# Antibody loop edits against a YqzH-like protein

The site on this YqzH-like protein from Bacillaceae posed a mixed chemical problem. Its helices offered nonpolar side chains alongside acids, amides and a few bases, next to a short N-terminal loop. An antibody Fv had to cover the nonpolar patches without leaving polar groups unpaired. Structures were modelled, and whether an edit raised, lowered or preserved binding was decided by computation, not measurement.

Target: MNGQFIKQMIKRALMQYRGEHEQWITADMLNELYDQVITEQLQDDRELHEIVQDIVYEYVTTYA

Starting design: VH: QVQLQQSGTELVMPGASVKMSCKASGYTSTNNYIHWVKQRPGQGLEWIGSINMDNGETSHNEKFKGKATLTVDESSSTAYMQLSSLTSEDSAVYFCSREFSVTDGMAYWGQGTSVTVSS VL: DIVLTQSPAILSVSPGERVSFSCRASQNVYRSLHWYQQRTNESPRLIIKYSSVLESGIPSRFSGSGSGTDFTLSINSVESEDIADYYCQQALDDPVTFGGGTKLELK

In silico complex, binder last:
Amino acid sequence: MNGQFIKQMIKRALMQYRGEHEQWITADMLNELYDQVITEQLQDDRELHEIVQDIVYEYVTTYA
Amino acid sequence: QVQLQQSGTELVMPGASVKMSCKASGYTSTNNYIHWVKQRPGQGLEWIGSINMDNGETSHNEKFKGKATLTVDESSSTAYMQLSSLTSEDSAVYFCSREFSVTDGMAYWGQGTSVTVSS
Amino acid sequence: DIVLTQSPAILSVSPGERVSFSCRASQNVYRSLHWYQQRTNESPRLIIKYSSVLESGIPSRFSGSGSGTDFTLSINSVESEDIADYYCQQALDDPVTFGGGTKLELK
Repeated sequence: MNGQFIKQMIKRALMQYRGEHEQWITADMLNELYDQVITEQLQDDRELHEIVQDIVYEYVTTYA
Repeated sequence: QVQLQQSGTELVMPGASVKMSCKASGYTSTNNYIHWVKQRPGQGLEWIGSINMDNGETSHNEKFKGKATLTVDESSSTAYMQLSSLTSEDSAVYFCSREFSVTDGMAYWGQGTSVTVSS
Repeated sequence: DIVLTQSPAILSVSPGERVSFSCRASQNVYRSLHWYQQRTNESPRLIIKYSSVLESGIPSRFSGSGSGTDFTLSINSVESEDIADYYCQQALDDPVTFGGGTKLELK
């Protein structure tokens, strides 16, 4: 399922910023970031991994 | 360009197993999942599970874990689903489908394989 | 599991009428909801993706709207080829789930 694949990409990217502890990553966080990734990909022909990294970077630098 | 060709109708006895195929052609991107969907006569659609055609990783609806086994033959671009311990509840049309890209729903569908479990 | 409830079960309309299909999710699915058409003895056909995006090759009389839990598929002028069952499907979380369907028929 593409949704779970994308959520795993998001989770891995988030873990790059705050270590490998998954406890801080919630289902609601993944769902919101997933929605943002899809919304951006619908308007943007960049590679999926680029969009995921940008969305995660923006999230981390805004709420970290 | 993407086509999914499914194997033919199956008439089987209760307790038996059946293995059906879904051949993908018109080849595809790196995000290559095949979904399996059940539809009983006059009923709606029910997701069984999916398989990644590149690495064979699967995801199942818990309801079908133990009932349905998903495999892939990478060399022939063919996905398989085996249904075990068949009962009348398994009589249905089974579709394979796939997403073209991460922003698509299930854009491509096979023609369906009809399974009838005789009593 | 995310439950999708479609209503009504049957819509009876005359050609040229506007019709709307309802799909309600048991929890927030954001915009991760797709619509499918299935004509008798055919495979399902994707018509709307991510709530409101029309699939390539689908007539412009079809449209979709909504986010969160309340979604609508609309046909602004029904044609005889639109007679089919219509299903919504959420793509937010596994297991993938479909609504129970709405049958569109002609009066």

Numbering runs sequentially along each chain. H: and L: mark the binder's heavy and light chains, and target residues carry no prefix. In the starting model, CDR-H3 lay against I6, Q41, L42 and L48, CDR-L3 reached Q4 and K7, and CDR-L1 and CDR-L2 covered the helical face from N31 to L42.

## 1. CDR-L3

L:L92Q was predicted to weaken binding. Both residues made a backbone hydrogen bond to K7 and packed on Y34, but glutamine replaced leucine's packing on N31 with a hydrogen bond. That bond may not have repaid the cost of taking an amide out of water. The starting design remained the running best.

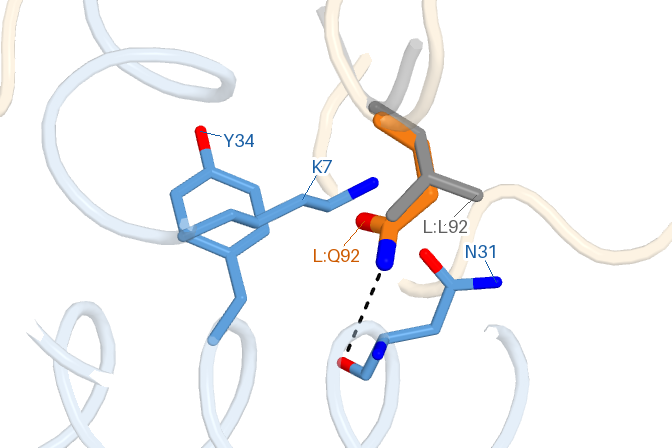
L:L92Q with target K7, N31 and Y34; close-ups show old side chains in gray, new ones in orange and target residues in blue. These views use one predicted model apiece and draw its polar contacts as dashes; a bond that most other predictions lack is treated as absent in the text.

## 2. CDR-H3, CDR-L1 and CDR-L3

With H:V102N, H:D104M, L:Y30R and L:D93S, the complex was expected to be far less stable. The mutant could not be placed reliably on the target. Previously, H:V102 had packed on I6, Q41 and L48, L:Y30 had covered N31, E32 and D35, and L:D93 had bonded to Q4 and K7, while H:D104 only grazed N2. Disturbing several anchors together was probably too costly.

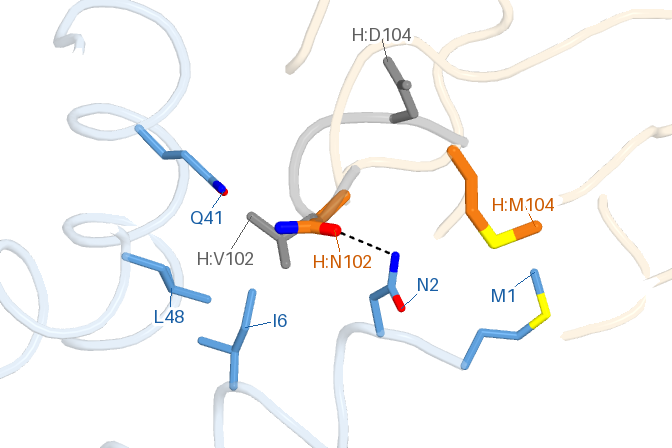
H:V102N and H:D104M with target M1, N2, I6, Q41 and L48.

## 3. CDR-H1, CDR-L1 and CDR-L3

Versus the running best, the mutant carrying H:N32D, H:Y33F, L:S32G and L:A91S bound better in the model. L:A91 had only skimmed the target, whereas serine packed on M1, made a backbone hydrogen bond with G3 and hydrogen-bonded to Y34. H:F33 packed on N2 and F5, which tyrosine had merely brushed. Neither H:D32 nor L:G32 made steady contact.

A closer fit around the N-terminus was a plausible explanation, although no edit was isolated. All four were carried forward.

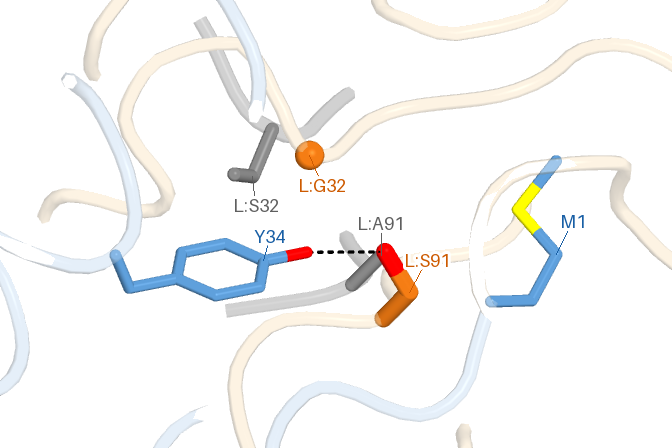
L:A91S and L:S32G with target M1 and Y34.

## 4. CDR-L1

When L:R31K was tried, predicted binding held about steady. Arginine had hardly reached D35, while lysine formed a salt bridge with it and a hydrogen bond to T39. Such polar pairs compete with water and may bring little net gain. The edit was not retained.

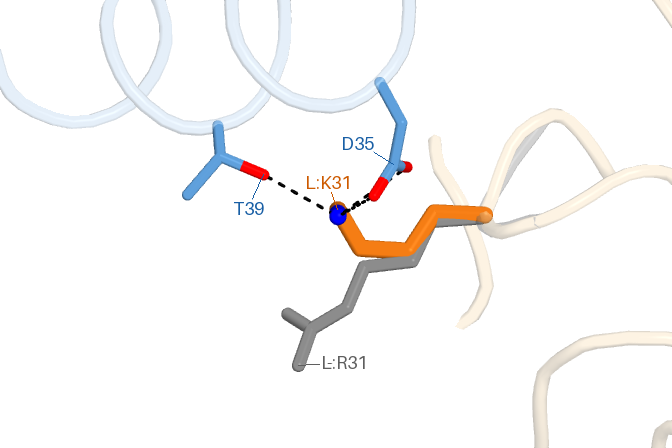
L:R31K with target D35 and T39.

## 5. CDR-H2, CDR-L2 and CDR-L3

H:D54N, L:S52N and L:D94N together had essentially no effect on computed binding. The first two positions lacked steady contacts before and after. L:N94 packed on Q4 as aspartate had, suggesting that this contact needed no charge. The running best was unchanged.

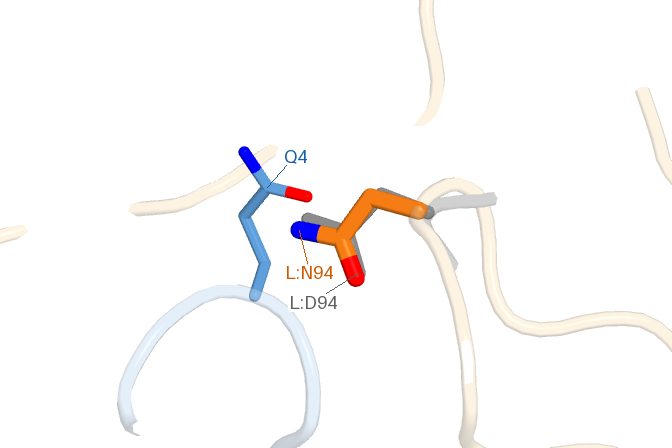
L:D94N with target Q4.

## 6. CDR-H2 and CDR-H3

Once the binder acquired H:S50W, H:G105P and H:M106I, the modelled complex was less stable. Tryptophan packed on N2, which serine had only grazed. H:P105 stayed marginal to M1, and H:I106 lost methionine's faint contact with it. Elsewhere, L:H34 left M1 and L:S91 lost its bond to Y34. Added bulk or a stiffer CDR-H3 may have disturbed the fit, and the edits were dropped.

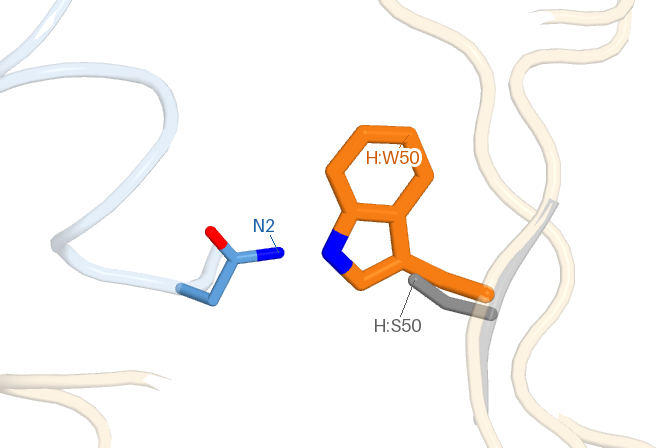
H:S50W with target N2.

## 7. CDR-L1, CDR-L2 and CDR-L3

Against the running best, L:Y30F, L:Y50I and L:D94V were predicted to bind far worse. L:F30 kept the ring's packing but lost the hydroxyl's hydrogen bond to E32. L:I50 still met I38 and L42 but no longer reached M1, and L:V94 still packed on Q4. The tyrosines' reach and polarity may have mattered, though these modest contact changes did not fully explain so large a loss. The mutant was discarded.

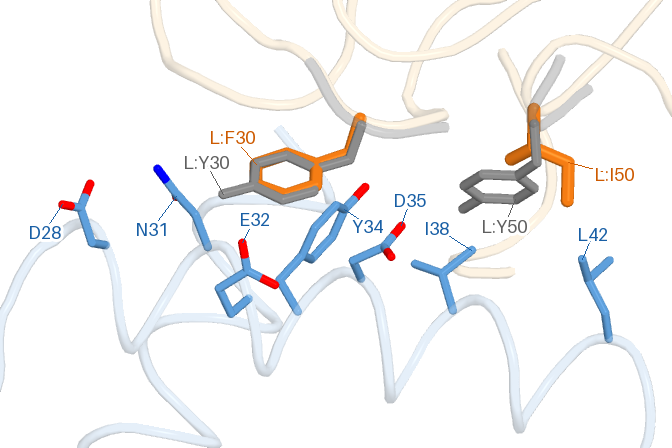
L:Y30F and L:Y50I with target D28, N31, E32, Y34, D35, I38 and L42.

## 8. CDR-H3, CDR-L1 and CDR-L2

H:F100R, L:R31K and L:S51I were tried together, and binding rose in the model. L:K31 again paired with D35 and T39, now adding a backbone hydrogen bond to D35 and packing on I38. Positions H:100 and L:51 had no steady target contact before or after. Because L:R31K alone had been neutral, its companions may have helped indirectly, through loop shape or charge. This mutant became the running best.

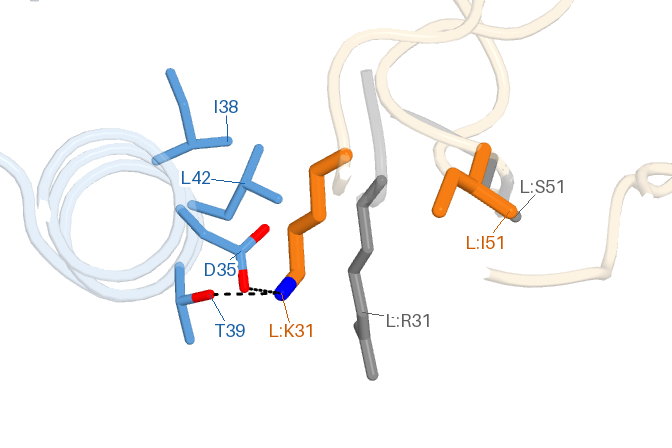
L:R31K and L:S51I with target D35, I38, T39 and L42.

## 9. CDR-H1 and CDR-L3

H:H35Y, L:L92K and L:D94E left predicted binding about the same. H:Y35 stayed peripheral, and L:E94 preserved the packing on Q4. L:K92 kept the backbone bond to K7 and the packing on Y34, but lost N31 and brought a like charge near K7. CDR-H3 gained backbone bonds to M1 and N2 while H:V102 left I6 and L48, so gains and losses may have cancelled. Nothing was carried forward.

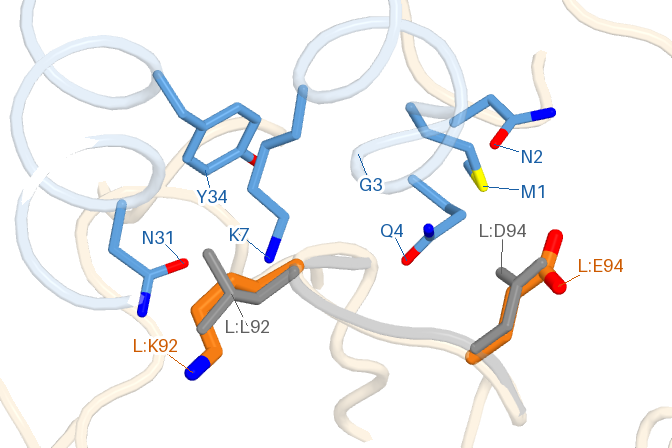
L:L92K and L:D94E with target M1, N2, G3, Q4, K7, N31 and Y34.

## 10. CDR-H3 and CDR-L1

With the reversions H:R100F, L:K31R and L:G32S, the complex was expected to be less stable. L:R31 reproduced lysine's contacts, L:S32 grazed Y34 as glycine had, and H:F100 made no steady contact. Packing on L42 passed from L:V53 to H:T103. The contacts offered no clear cause, and the running best stood.

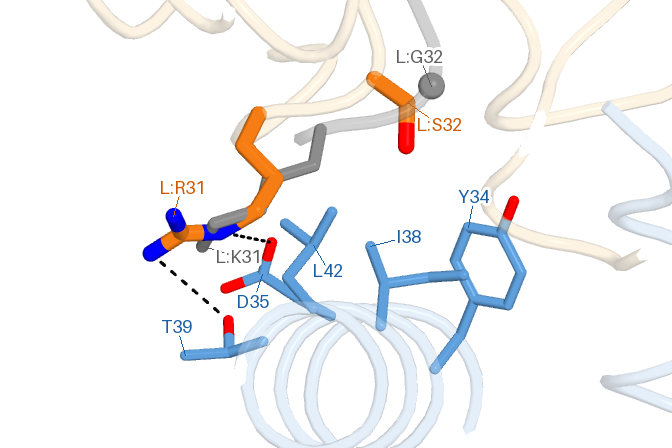
L:K31R and L:G32S with target Y34, D35, I38, T39 and L42.

## 11. CDR-H2 and CDR-L1

Compared with the running best, H:N55D, L:K31R and L:G32S bound worse by prediction. Position H:55 stayed off the target, and L:R31 again held D35, I38 and T39. L:S91 lost its backbone bond with G3 and gained one to Y34, while L:V53 left L42. Since H:R100 was present this time, the shared CDR-L1 edits were the likelier cause. The mutant was set aside.

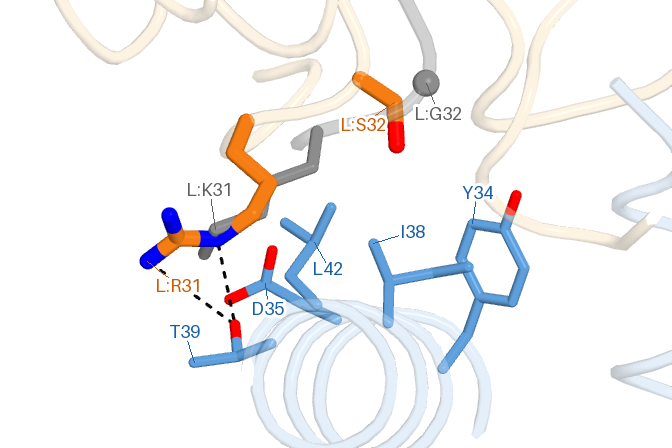
L:K31R and L:G32S with target Y34, D35, I38, T39 and L42.

## 12. CDR-H1, CDR-H3 and CDR-L1

When H:D32N, H:G105I, L:K31H and L:G32S were tried, modelled binding dropped. Histidine replaced the salt bridge to D35 with a hydrogen bond and lost I38. H:I105 gained packing on M1, but H:F33 and H:V102 both left F5. H:N32 made no steady contact. L:G32S had again accompanied a loss, suggesting that glycine's small size or flexibility suited this spot near Y34. None of the edits was kept.

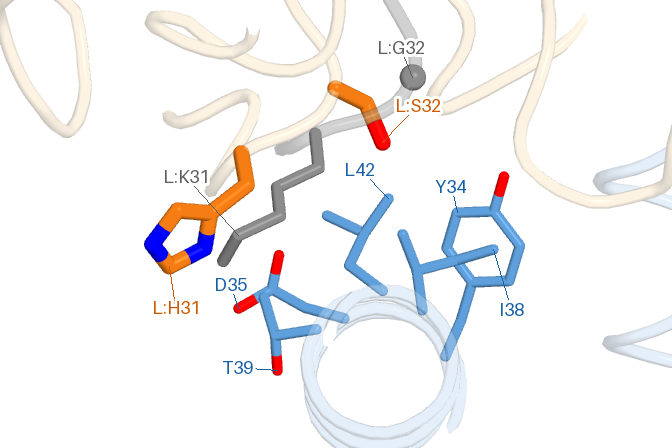
L:K31H and L:G32S with target Y34, D35, I38, T39 and L42.

## 13. CDR-H3, CDR-L1 and CDR-L3

H:T103R, L:K31R and L:D93S had little effect on predicted binding. H:R103 exchanged packing on Q41 for hydrogen bonds to the backbone of Q41 and D44 and a salt bridge with D45. L:R31 lost the salt bridge to D35, and L:S93 replaced the one to K7 with a hydrogen bond. The new pairing may have offset these losses. Tolerance of L:R31 beside L:G32 also pointed toward L:G32S in the earlier declines. The running best was retained.

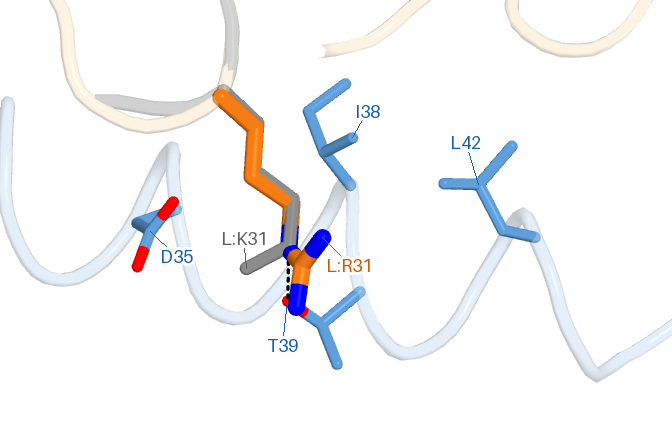
L:K31R with target D35, I38, T39 and L42.

## 14. CDR-H2, CDR-H3, CDR-L2 and CDR-L3

On acquiring H:S50D, H:T103A, L:Y50R and L:S91R, the binder was expected to form a far less stable complex. No dependable binding geometry emerged. H:S50 had lacked steady contact, but H:T103 had packed on Q41, L:Y50 on I38 and L42, and L:S91 on M1. Long, charged arginines probably suited the nonpolar patch and the space beside M1 and G3 poorly. The edits were dropped.

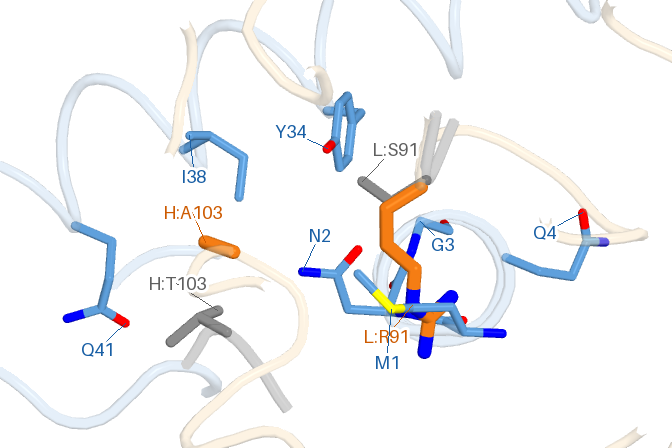
L:S91R and H:T103A, laid onto the earlier design's pose, with target M1, N2, G3, Q4, Y34, I38 and Q41.

## 15. CDR-H1, CDR-H3, CDR-L1 and CDR-L3

Versus the running best, H:F33I, H:T103V, L:Y30S and L:L92V bound far worse in the model. H:I33 lost F5. L:S30 hydrogen-bonded to N31 and touched Y34 but no longer covered E32 and D35, and neighboring L:K31 lost its salt bridge. L:V92 traded its contacts with K7, N31 and Y34 for a backbone bond with Q4. H:V103 added packing on L42, which apparently could not compensate for shrinking the other side chains. The running best stood.

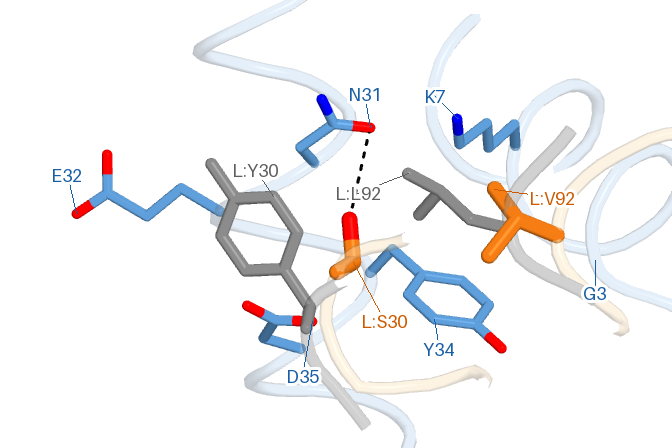
L:L92V and L:Y30S with target G3, K7, N31, E32, Y34 and D35.

## 16. CDR-H3, CDR-L1 and CDR-L3

H:T103Y, L:G32W, L:H34Y and L:D94N were tried, and predicted binding fell sharply. The model found no credible placement. Larger rings had replaced H:T103 against Q41, L:G32 near Y34 and L:H34 against M1, making crowding a likely cause. L:D94N, facing Q4, had been tolerated in mutant 5. The mutant was discarded.

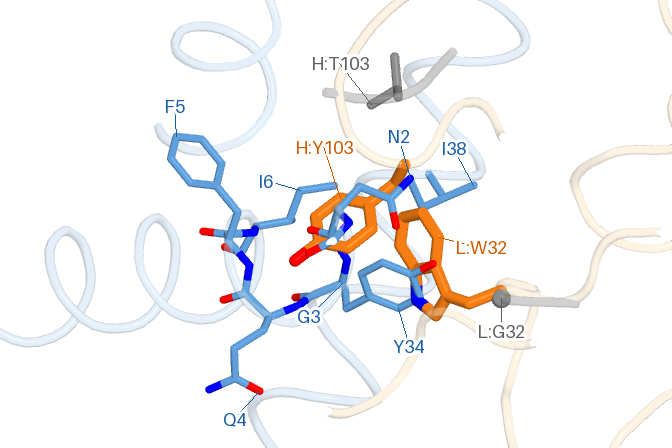
H:T103Y and L:G32W, laid onto the earlier design's pose, with target M1, N2, G3, Q4, F5, I6, Y34 and I38.

## 17. CDR-H3

H:M106Y was predicted to improve binding. Methionine had only brushed M1, whereas tyrosine hydrogen-bonded to N2. H:S50 also gained a bond to N2, and H:N31 and H:F33 packed on M1, although H:N31 and H:V102 left F5 and H:E99 stopped packing on M1. A long, rigid side chain with a polar tip apparently helped seat the N-terminus. The edit was carried forward.

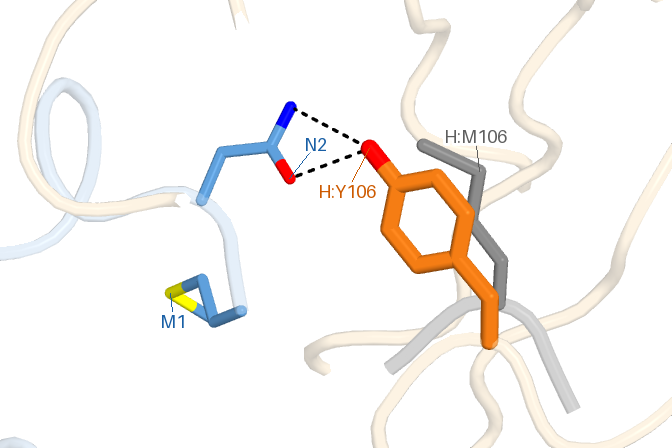
H:M106Y with target M1 and N2.

## Final design and target preferences

Mutant 17 was the best overall, with a confidently modelled interface and far better predicted binding than the start. It carried H:N32D, H:Y33F, H:F100R, H:M106Y, L:R31K, L:S32G, L:S51I and L:A91S.

Final design: VH: QVQLQQSGTELVMPGASVKMSCKASGYTSTNDFIHWVKQRPGQGLEWIGSINMDNGETSHNEKFKGKATLTVDESSSTAYMQLSSLTSEDSAVYFCSRERSVTDGYAYWGQGTSVTVSS VL: DIVLTQSPAILSVSPGERVSFSCRASQNVYKGLHWYQQRTNESPRLIIKYISVLESGIPSRFSGSGSGTDFTLSINSVESEDIADYYCQQSLDDPVTFGGGTKLELK

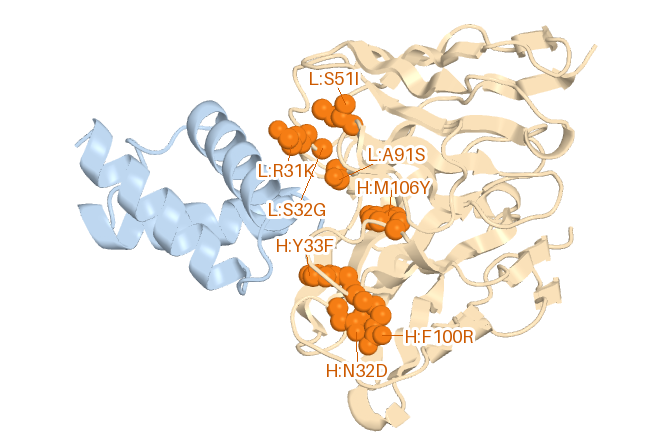
The whole final complex, with the target in pale blue, the binder in pale orange and side chains that differ from the start as orange spheres.

At the target's N-terminus, the predictions favored an aromatic H:F33 against M1 and F5, hydrogen bonds from H:Y106 and H:S50 to N2, and a small L:S91 beside G3. Along the helices, they favored nonpolar packing from H:V102 on Q41 and L48, L:Y50 on I38 and L42, L:Y30 over N31 to D35, and L:L92 on N31 and Y34. L:K31 and L:D93 supplied opposite charges for D35 and K7, though neither salt bridge appeared essential. Position L:94 tolerated acids or an amide.

The predictions disfavored glutamine at L:92, anything larger than glycine at L:32, a bulky charge at L:91, and replacing L:Y30 or L:Y50. Apart from L:L92Q and H:M106Y, these preferences were inferred from combined edits, and an added contact alone did not reliably mean better predicted binding.